# Substitutions in a minibinder against the copper chaperone PCu(A)C

The starting design is an 80-residue minibinder that rests against its target, the *Pseudoalteromonas* copper chaperone PCu(A)C, through helices 2 and 4 and two strands. All structures and binding outcomes here are computational predictions rather than experimental measurements.

Target sequence: MIAKYIMLSSSLFFTTFAFSNQNHEHASAGAQKHHHSETYVSIDDAKIRAFLPAAKSTAAYFTLENKKDTKLTLVKATISGLGRVEIHEHVHHNGMMKMQQVDKLVIKAKTQVKFQPGGYHLMAFEPKSALTTGEKRKLTLHFANGEQAFTQIHVVSLKDSFKKVKNAHHHHEE

Starting binder sequence: MEEFLEKLTLEEGVEFPSEEKIQYYLNKFLEEKEDGVRITPLAVEYLDNSELSALYKVLKEYFGVSEEEFRELVREAARQ

The predicted pose of the binder on its target:
């Protein structure tokens, strides 16, 4: 029968949206920027660690891919519910590991940058409320050309995992 | 293997790391599994005795990890 072919018509929806290009005459209608940025920029594997007790800061990591034919310059990041986010990097200088804030990060056309331990990362501060493991927040990256990209960033923590180890009959002769 | 564990002397005088360096340690050298937390093989390969001692201080302070538990985590990492 023919009932199977109804499913095919729904699969073309994304192609038309992505190909219609951004509104280039555009006056940067706010809501549209978010959809277009996701098409040309991807943010993958975004994680933020829950704050340690009494800590004033925490770290976040992700992979950023620039799918455009032109460079992008990352100038700001925000995470919902956090008062301040800074772009940082680890550098090795004379055998020492130094951490420093970065004002701008250029991502070449058709490349990716990994925000990972020992490299670029976000430092986040001033939580309005505690970050709870398993929770999702909105990460937004802001580029010098006015474009934005966003994703869900996942809150991770080690606290419960260490408690499980202690409660799992570590052994009787502890 | 065993010589690595024998070489591991946990130093009491090691400076407690900054918050940013704590995040580096936790995110680079620890891995969460379904049955608990592991120290990654990278820690055994790349951290010297002072750095492993600093990691121990962090795990003790924030997660209540004992010296024996820490040595077991390092031993397991060395076998991977």
């Amino acid at each position: 029968m023919i009932a199977k072919y109804i499913m095919l018509s729904s699969s073309l929806f994304f192609t038309t949206f992505a190909f219609s290009n951004q509104n280039h005459e555009h006056a940067s209608a706010g809501a549209q920027k978010h959809h277009h940025s996701e098409t040309y920029v991807s943010i993958d594997d975004a994680k933020i660690r829950a704050f340690l007790p009494a800590a004033k800061s925490t770290a976040a990591y992700f992979t950023l891919e620039n799918k455009k034919d032109t460079k992008l310059t990352l100038v700001k990041a925000t995470i919902s519910g956090l008062g301040r986010v800074e772009i940082h990097e680890h550098v090795h200088h004379n055998g020492m590991m130094k951490m420093q804030q970065v004002d701008k990060l250029v991502i070449k056309a058709k490349t990716q940058v990994k925000f990972q331990p020992g490299g670029y990362h976000l430092m986040a501060f001033e939580p309005k409320s505690a970050l709870t493991t398993g929770e999702k927040r909105k990460l937004t990256l802001h580029f010098a050309n006015g474009e934005q990209a966003f994703t869900q960033i996942h809150v991770v923590s080690l606290k419960d995992s260490f408690k499980k180890v202690k409660n799992a009959h570590h052994h009787h002769e502890e | 293997m065993e010589e690595f564990l024998e070489k591991l002397t946990l130093e009491e005088g090691v400076e407690f790391p900054s918050e940013e360096k704590i995040q580096y340690y936790l995110n680079k050298f620890l891995e969460e599994k379904e049955d608990g937390v592991r120290i990654t093989p990278l820690a055994v390969e790349y951290l010297d005795n002072s750095e492993l001692s600093a990691l121990y201080k962090v795990l003790k302070e924030y997660f209540g990890v004992s010296e024996e538990e820490f040595r077991e985590l390092v031993r397991e990492a060395a076998r991977q």

On binder helix 2, Glu19 hydrogen-bonds to the target loop at Lys56 and Ser57, Tyr24 lies against target His90, Met97, Pro117 and Gly118, and Asn27 hydrogen-bonds to target Arg49. Binder Leu30 and Val37 on the strands join Leu59 and Phe63 of helix 4 around Phe162, on a target helix.

## Trial 1. Y24M/L30I

Y24M/L30I is computed to be strongly unfavorable relative to the starting design. It removes the binder ring beside target His90 and Met97 and moves the branch point of the side chain touching target Leu158 and Phe162. The variant cannot be placed reliably, so no new contacts explain the loss.

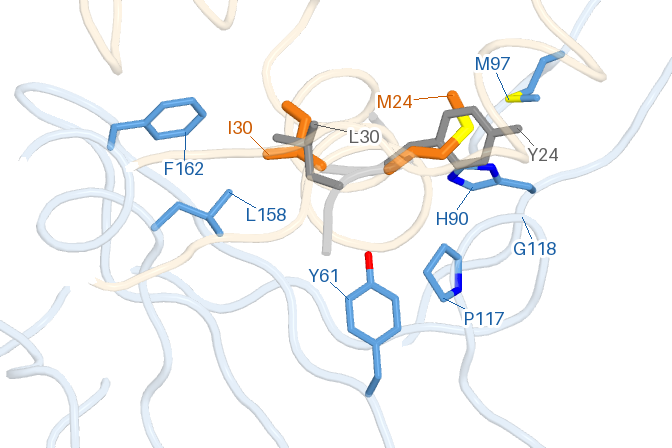
Y24M/L30I overlaid on the earlier pose near target His90, Met97, Leu158 and Phe162, with old side chains gray, new ones orange and target residues blue. Throughout, dashed lines are the polar contacts of just the one model drawn; some don't hold up in repeat predictions, and the text doesn't count them.

## Trial 2. E19Y/F63T

With E19Y/F63T, predicted affinity falls sharply, and no dependable binding mode emerges. Binder Glu19 had hydrogen-bonded to the target loop, while Phe63 had covered target Leu158, Lys159 and Phe162. A small, polar threonine may leave that surface exposed, although either substitution could be responsible.

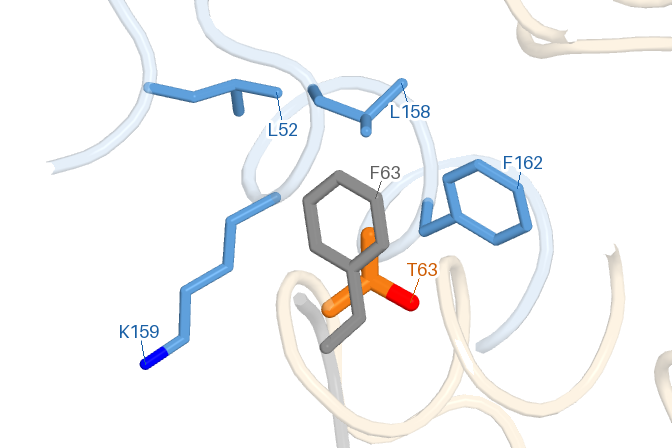
F63T beside target Leu52, Leu158, Lys159 and Phe162.

## Trial 3. Y24M/V37A

Predicted affinity rises with Y24M/V37A, which becomes the incumbent. The binder shifts, bringing its Met24 along target Met97, Lys98 and Met99. Binder Ala37 keeps valine's packing partners and adds a backbone-to-backbone hydrogen bond with target Ser161. Binder Asn27 forms a similar bond with target Gly118, while Glu19 releases target Ser57.

The smaller alanine plausibly lets the backbones approach. Since Y24M also appears in trial 1, its effect may depend on the accompanying substitution.

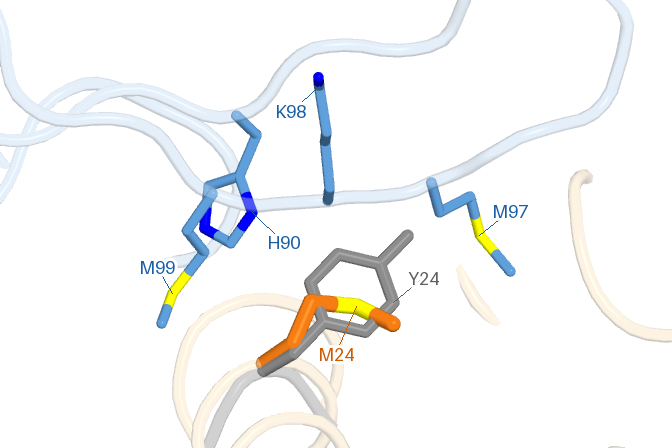
Y24M near target His90, Met97, Lys98 and Met99, with the old binder superposed on the new pose.

## Trial 4. E32Y/A37V

E32Y/A37V brings a large fall in predicted affinity. Binder Tyr32 hydrogen-bonds to target Arg49 but cannot reproduce glutamate's salt bridge, and the restored Val37 lacks the backbone bond to target Ser161. These losses probably outweigh the hydrogen bonds gained by binder Gln23 and Asn27.

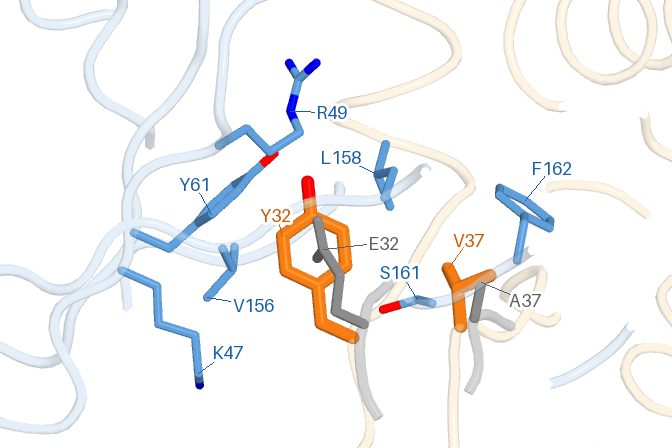
E32Y/A37V among target Lys47, Arg49, Leu158, Ser161 and Phe162.

## Trial 5. K28A/L73F

K28A/L73F is computed to be favorable, and both substitutions are carried forward. Binder Ala28 still touches target His90 but gives up lysine's contact with target Gly118, which binder Leu42 now meets. Binder Phe73, like the leucine before it, lies against target Phe162 and Val165. The ring may fill this hydrophobic site better, and alanine may avoid burying a charge, but their contributions are not separated.

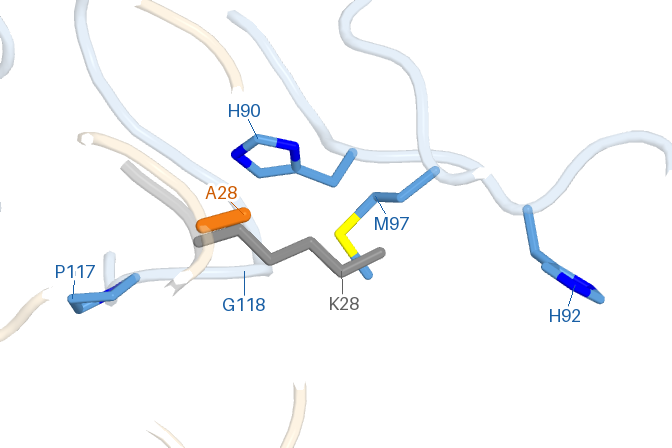
K28A beside target His90, His92, Met97 and Gly118.

## Trial 6. E34M/F73H

Predicted affinity falls steeply with E34M/F73H. Binder Met34 loses the backbone hydrogen bond that Glu34 makes to target Lys164. Binder His73 retains target Phe162 but no longer reaches Val165, suggesting that a smaller, more polar ring suits this nonpolar patch poorly.

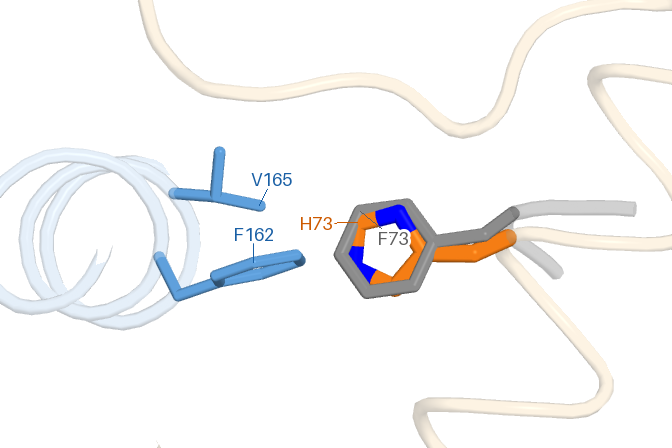
F73H next to target Phe162 and Val165.

## Trial 7. E19G/E34L

E19G/E34L is computed to be highly unfavorable, and the binder's placement becomes uncertain. In the incumbent, Glu19 only grazes target Ala55 and Lys56, and the Glu34 backbone bonds to target Lys164. Glycine could destabilize helix 2, while leucine removes a negative charge near a lysine-rich target helix.

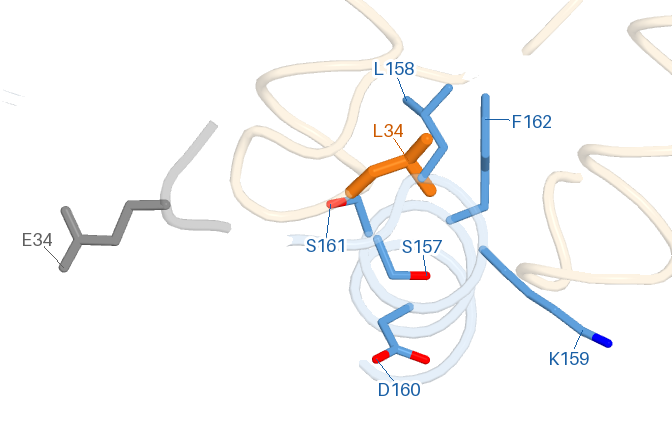
E34L overlaid on the earlier pose beside target Ser157 through Phe162.

## Trial 8. L26R/N27I

For L26R/N27I, predicted affinity falls far below the incumbent's. Binder Arg26 keeps leucine's contacts and adds target Leu158, but brings positive charge near target Arg49. Binder Ile27 packs more widely than asparagine, reaching target Ala59, His90 and Met123, yet loses the backbone bond with target Gly118. The extra packing apparently cannot offset the lost bond or possible repulsion.

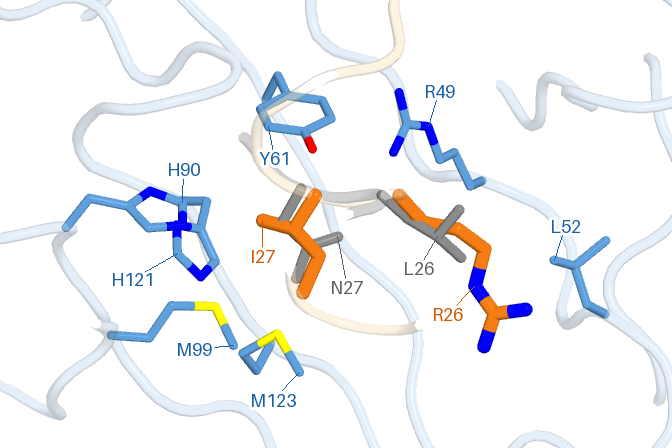
L26R/N27I among target Arg49, Leu52, Tyr61, Met99 and His121.

## Trial 9. L26Y/L59W/Y62M

The triple substitution L26Y/L59W/Y62M is computed to be very unfavorable. Binder Tyr26 adds contact with target Leu158, and Trp59 stays on target Phe162, but Met62 only brushes target Leu52 and Pro53, where tyrosine had rested. Losing a ring against proline may matter, as may crowding by the larger aromatics, though the contacts change little for so large an effect.

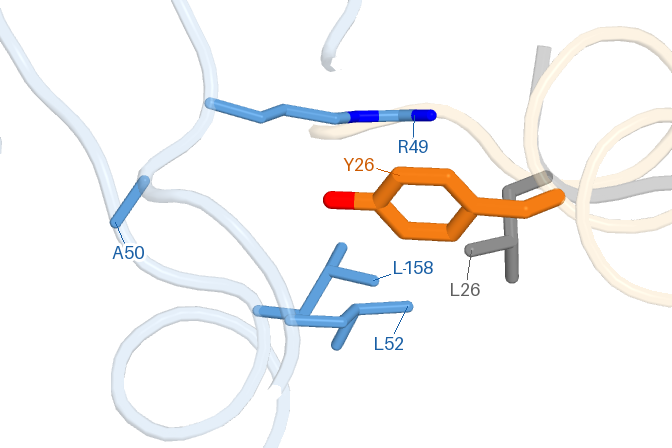
L26Y near target Arg49, Ala50, Leu52 and Leu158.

## Trial 10. L26V/E34Q/Y46A

Predicted affinity falls greatly with L26V/E34Q/Y46A, leaving no trustworthy model of the complex. Alanine removes the binder ring that lies against target His92 and Met97. Valine, a poorer helix former, replaces the leucine touching target Leu52, and glutamine neutralizes binder position 34. Any of these could contribute.

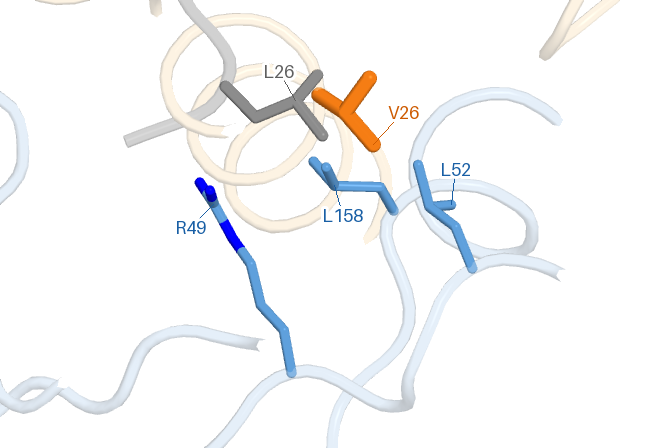
L26V superposed on the earlier pose near target Arg49, Leu52 and Leu158.

## Trial 11. F29K/F63R

F29K/F63R is computed to be severely unfavorable, with no convincing bound arrangement. In the incumbent, Phe29 touches target Met97, and Phe63 sits among target Leu52, Leu158, Lys159 and Phe162. Charged replacements would probably be costly to bury against these largely nonpolar surfaces.

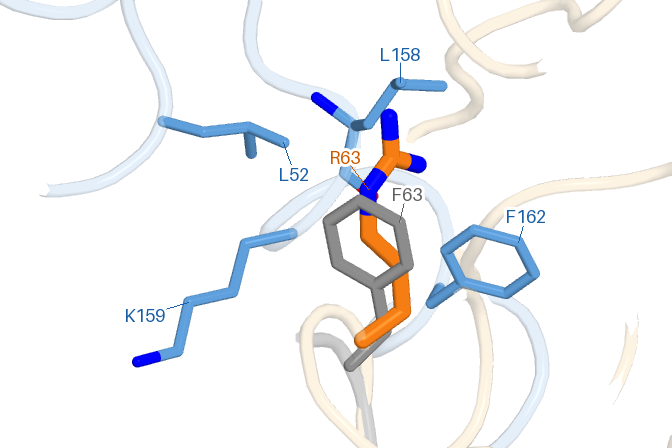
F63R overlaid on the earlier pose among target Leu52, Leu158, Lys159 and Phe162.

## Trial 12. M24Y/Y62I

M24Y/Y62I leaves predicted affinity essentially unchanged, so the incumbent stays. Binder Tyr24 keeps target His90 and Met97, trading contact with target Met99 for a hydrogen bond to the Met97 backbone. Binder Ile62 holds target Leu52 but loses Pro53. Both substitutions may be tolerated, or their effects may cancel.

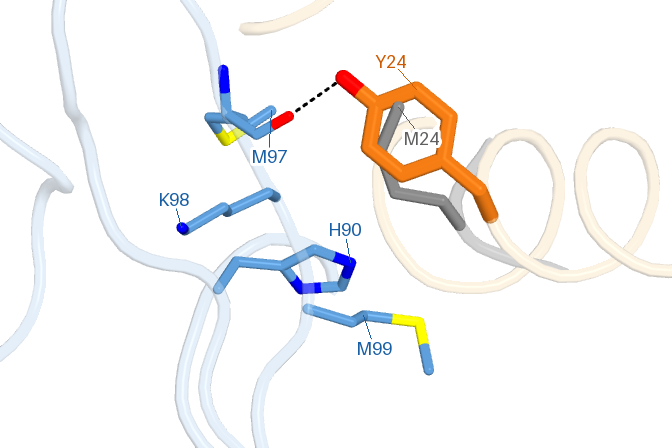
M24Y beside target His90, Met97, Lys98 and Met99.

## Trial 13. E32D/E34R/Y62F

With E32D/E34R/Y62F, predicted affinity falls. Binder Asp32 keeps glutamate's charge but loses the salt bridge to target Arg49, presumably because it is too short. Binder Arg34 loses the backbone bond to target Lys164. Binder Phe62 preserves the packing against target Leu52 and Pro53, making it the least likely cause.

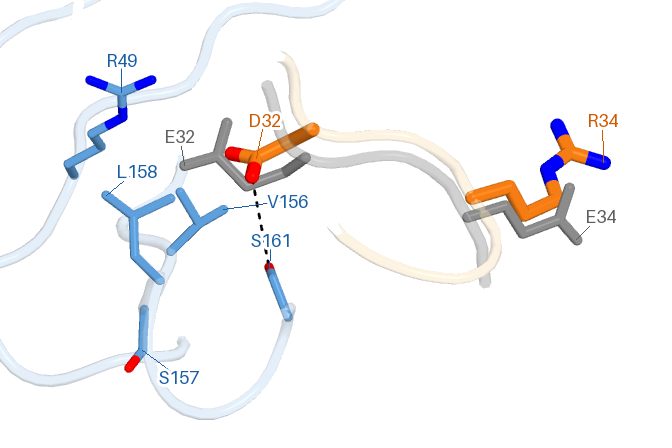
E32D/E34R near target Arg49, Val156, Leu158 and Ser161.

## Trial 14. A28L/A37I

A28L/A37I is computed to be unfavorable. Binder Leu28 reaches target Met97 as well as His90, but seems to displace binder Met24 and Phe29, which both lose Met97. Binder Ile37, like valine earlier, lacks the backbone bond with target Ser161, consistent with a branched side chain holding the chains apart.

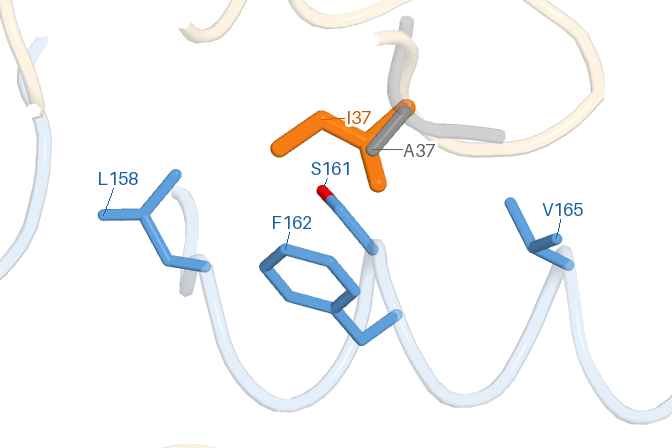
A37I beside target Leu158, Ser161, Phe162 and Val165.

## Trial 15. L26S/T40Y

L26S/T40Y produces a steep fall in predicted affinity, and the binding geometry is unresolved. Serine removes the hydrophobic side chain that meets target Leu52, and tyrosine adds bulk where binder Thr40 just skims target Pro117. A weakened helix or a clash is conceivable, but neither can be confirmed.

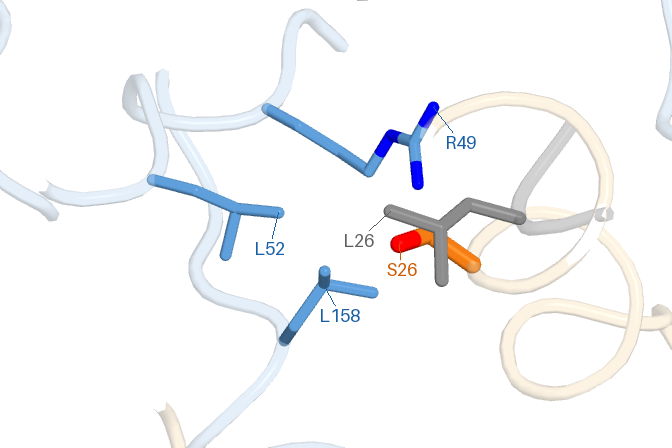
L26S placed on the earlier pose near target Arg49, Leu52 and Leu158.

## Trial 16. I22T/L30I/L55F

Predicted affinity rises with I22T/L30I/L55F, and all three are kept. Binder Ile30 retains its backbone bond to target Arg49 and its contact with Phe162, but leaves target Leu158. Binder positions 22 and 55 make no persistent target contact before or after. Elsewhere, binder Phe63 and Glu69 engage target Lys166, while binder Leu26 and Glu32 lose packing with target Leu52 and Ser161, respectively. The contacts do not clearly explain the gain, which may reflect repacking within the binder.

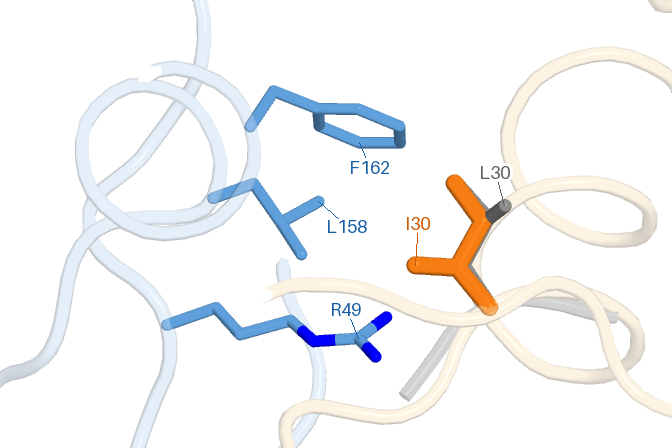
L30I beside target Arg49, Leu158 and Phe162.

## The final design and what the target favors

The best design is that of trial 16, carrying I22T/Y24M/K28A/L30I/V37A/L55F/L73F. It is computed to be far more favorable than the start, with a confidently predicted interface.

Final binder sequence: MEEFLEKLTLEEGVEFPSEEKTQMYLNAFIEEKEDGARITPLAVEYLDNSELSAFYKVLKEYFGVSEEEFREFVREAARQ

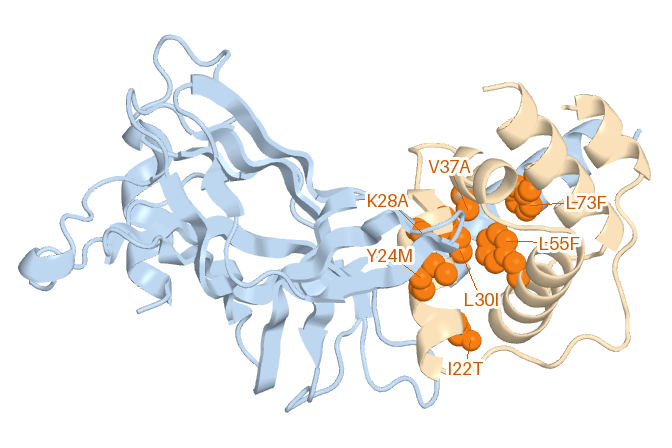
The whole final complex, with the target pale blue, the binder pale orange and side chains that differ from the start as orange spheres.

Because every trial combines substitutions, individual preferences are inferences. The predictions favor hydrophobic coverage of two target regions. Binder Ile30, Leu59, Phe63, Val65 and Phe73 surround target Phe162, with binder Tyr62 nearby on target Leu52 and Pro53. Binder Met24, Phe29, Leu42 and Tyr46 gather around target Met97, where tyrosine also appears acceptable at binder position 24.

The predictions also favor small residues at binder positions 28 and 37, asparagine at 27 with its backbone bonded to target Gly118, glutamate at 32 to reach target Lys47 and Arg49, and glutamate at 34 near target Lys164. They disfavor designs that put polar or charged residues at binder positions 29, 63 or 73, shorten or neutralize Glu32, replace Leu26 or Glu34, strip the Tyr46 ring, or add bulk at the expense of backbone hydrogen bonds.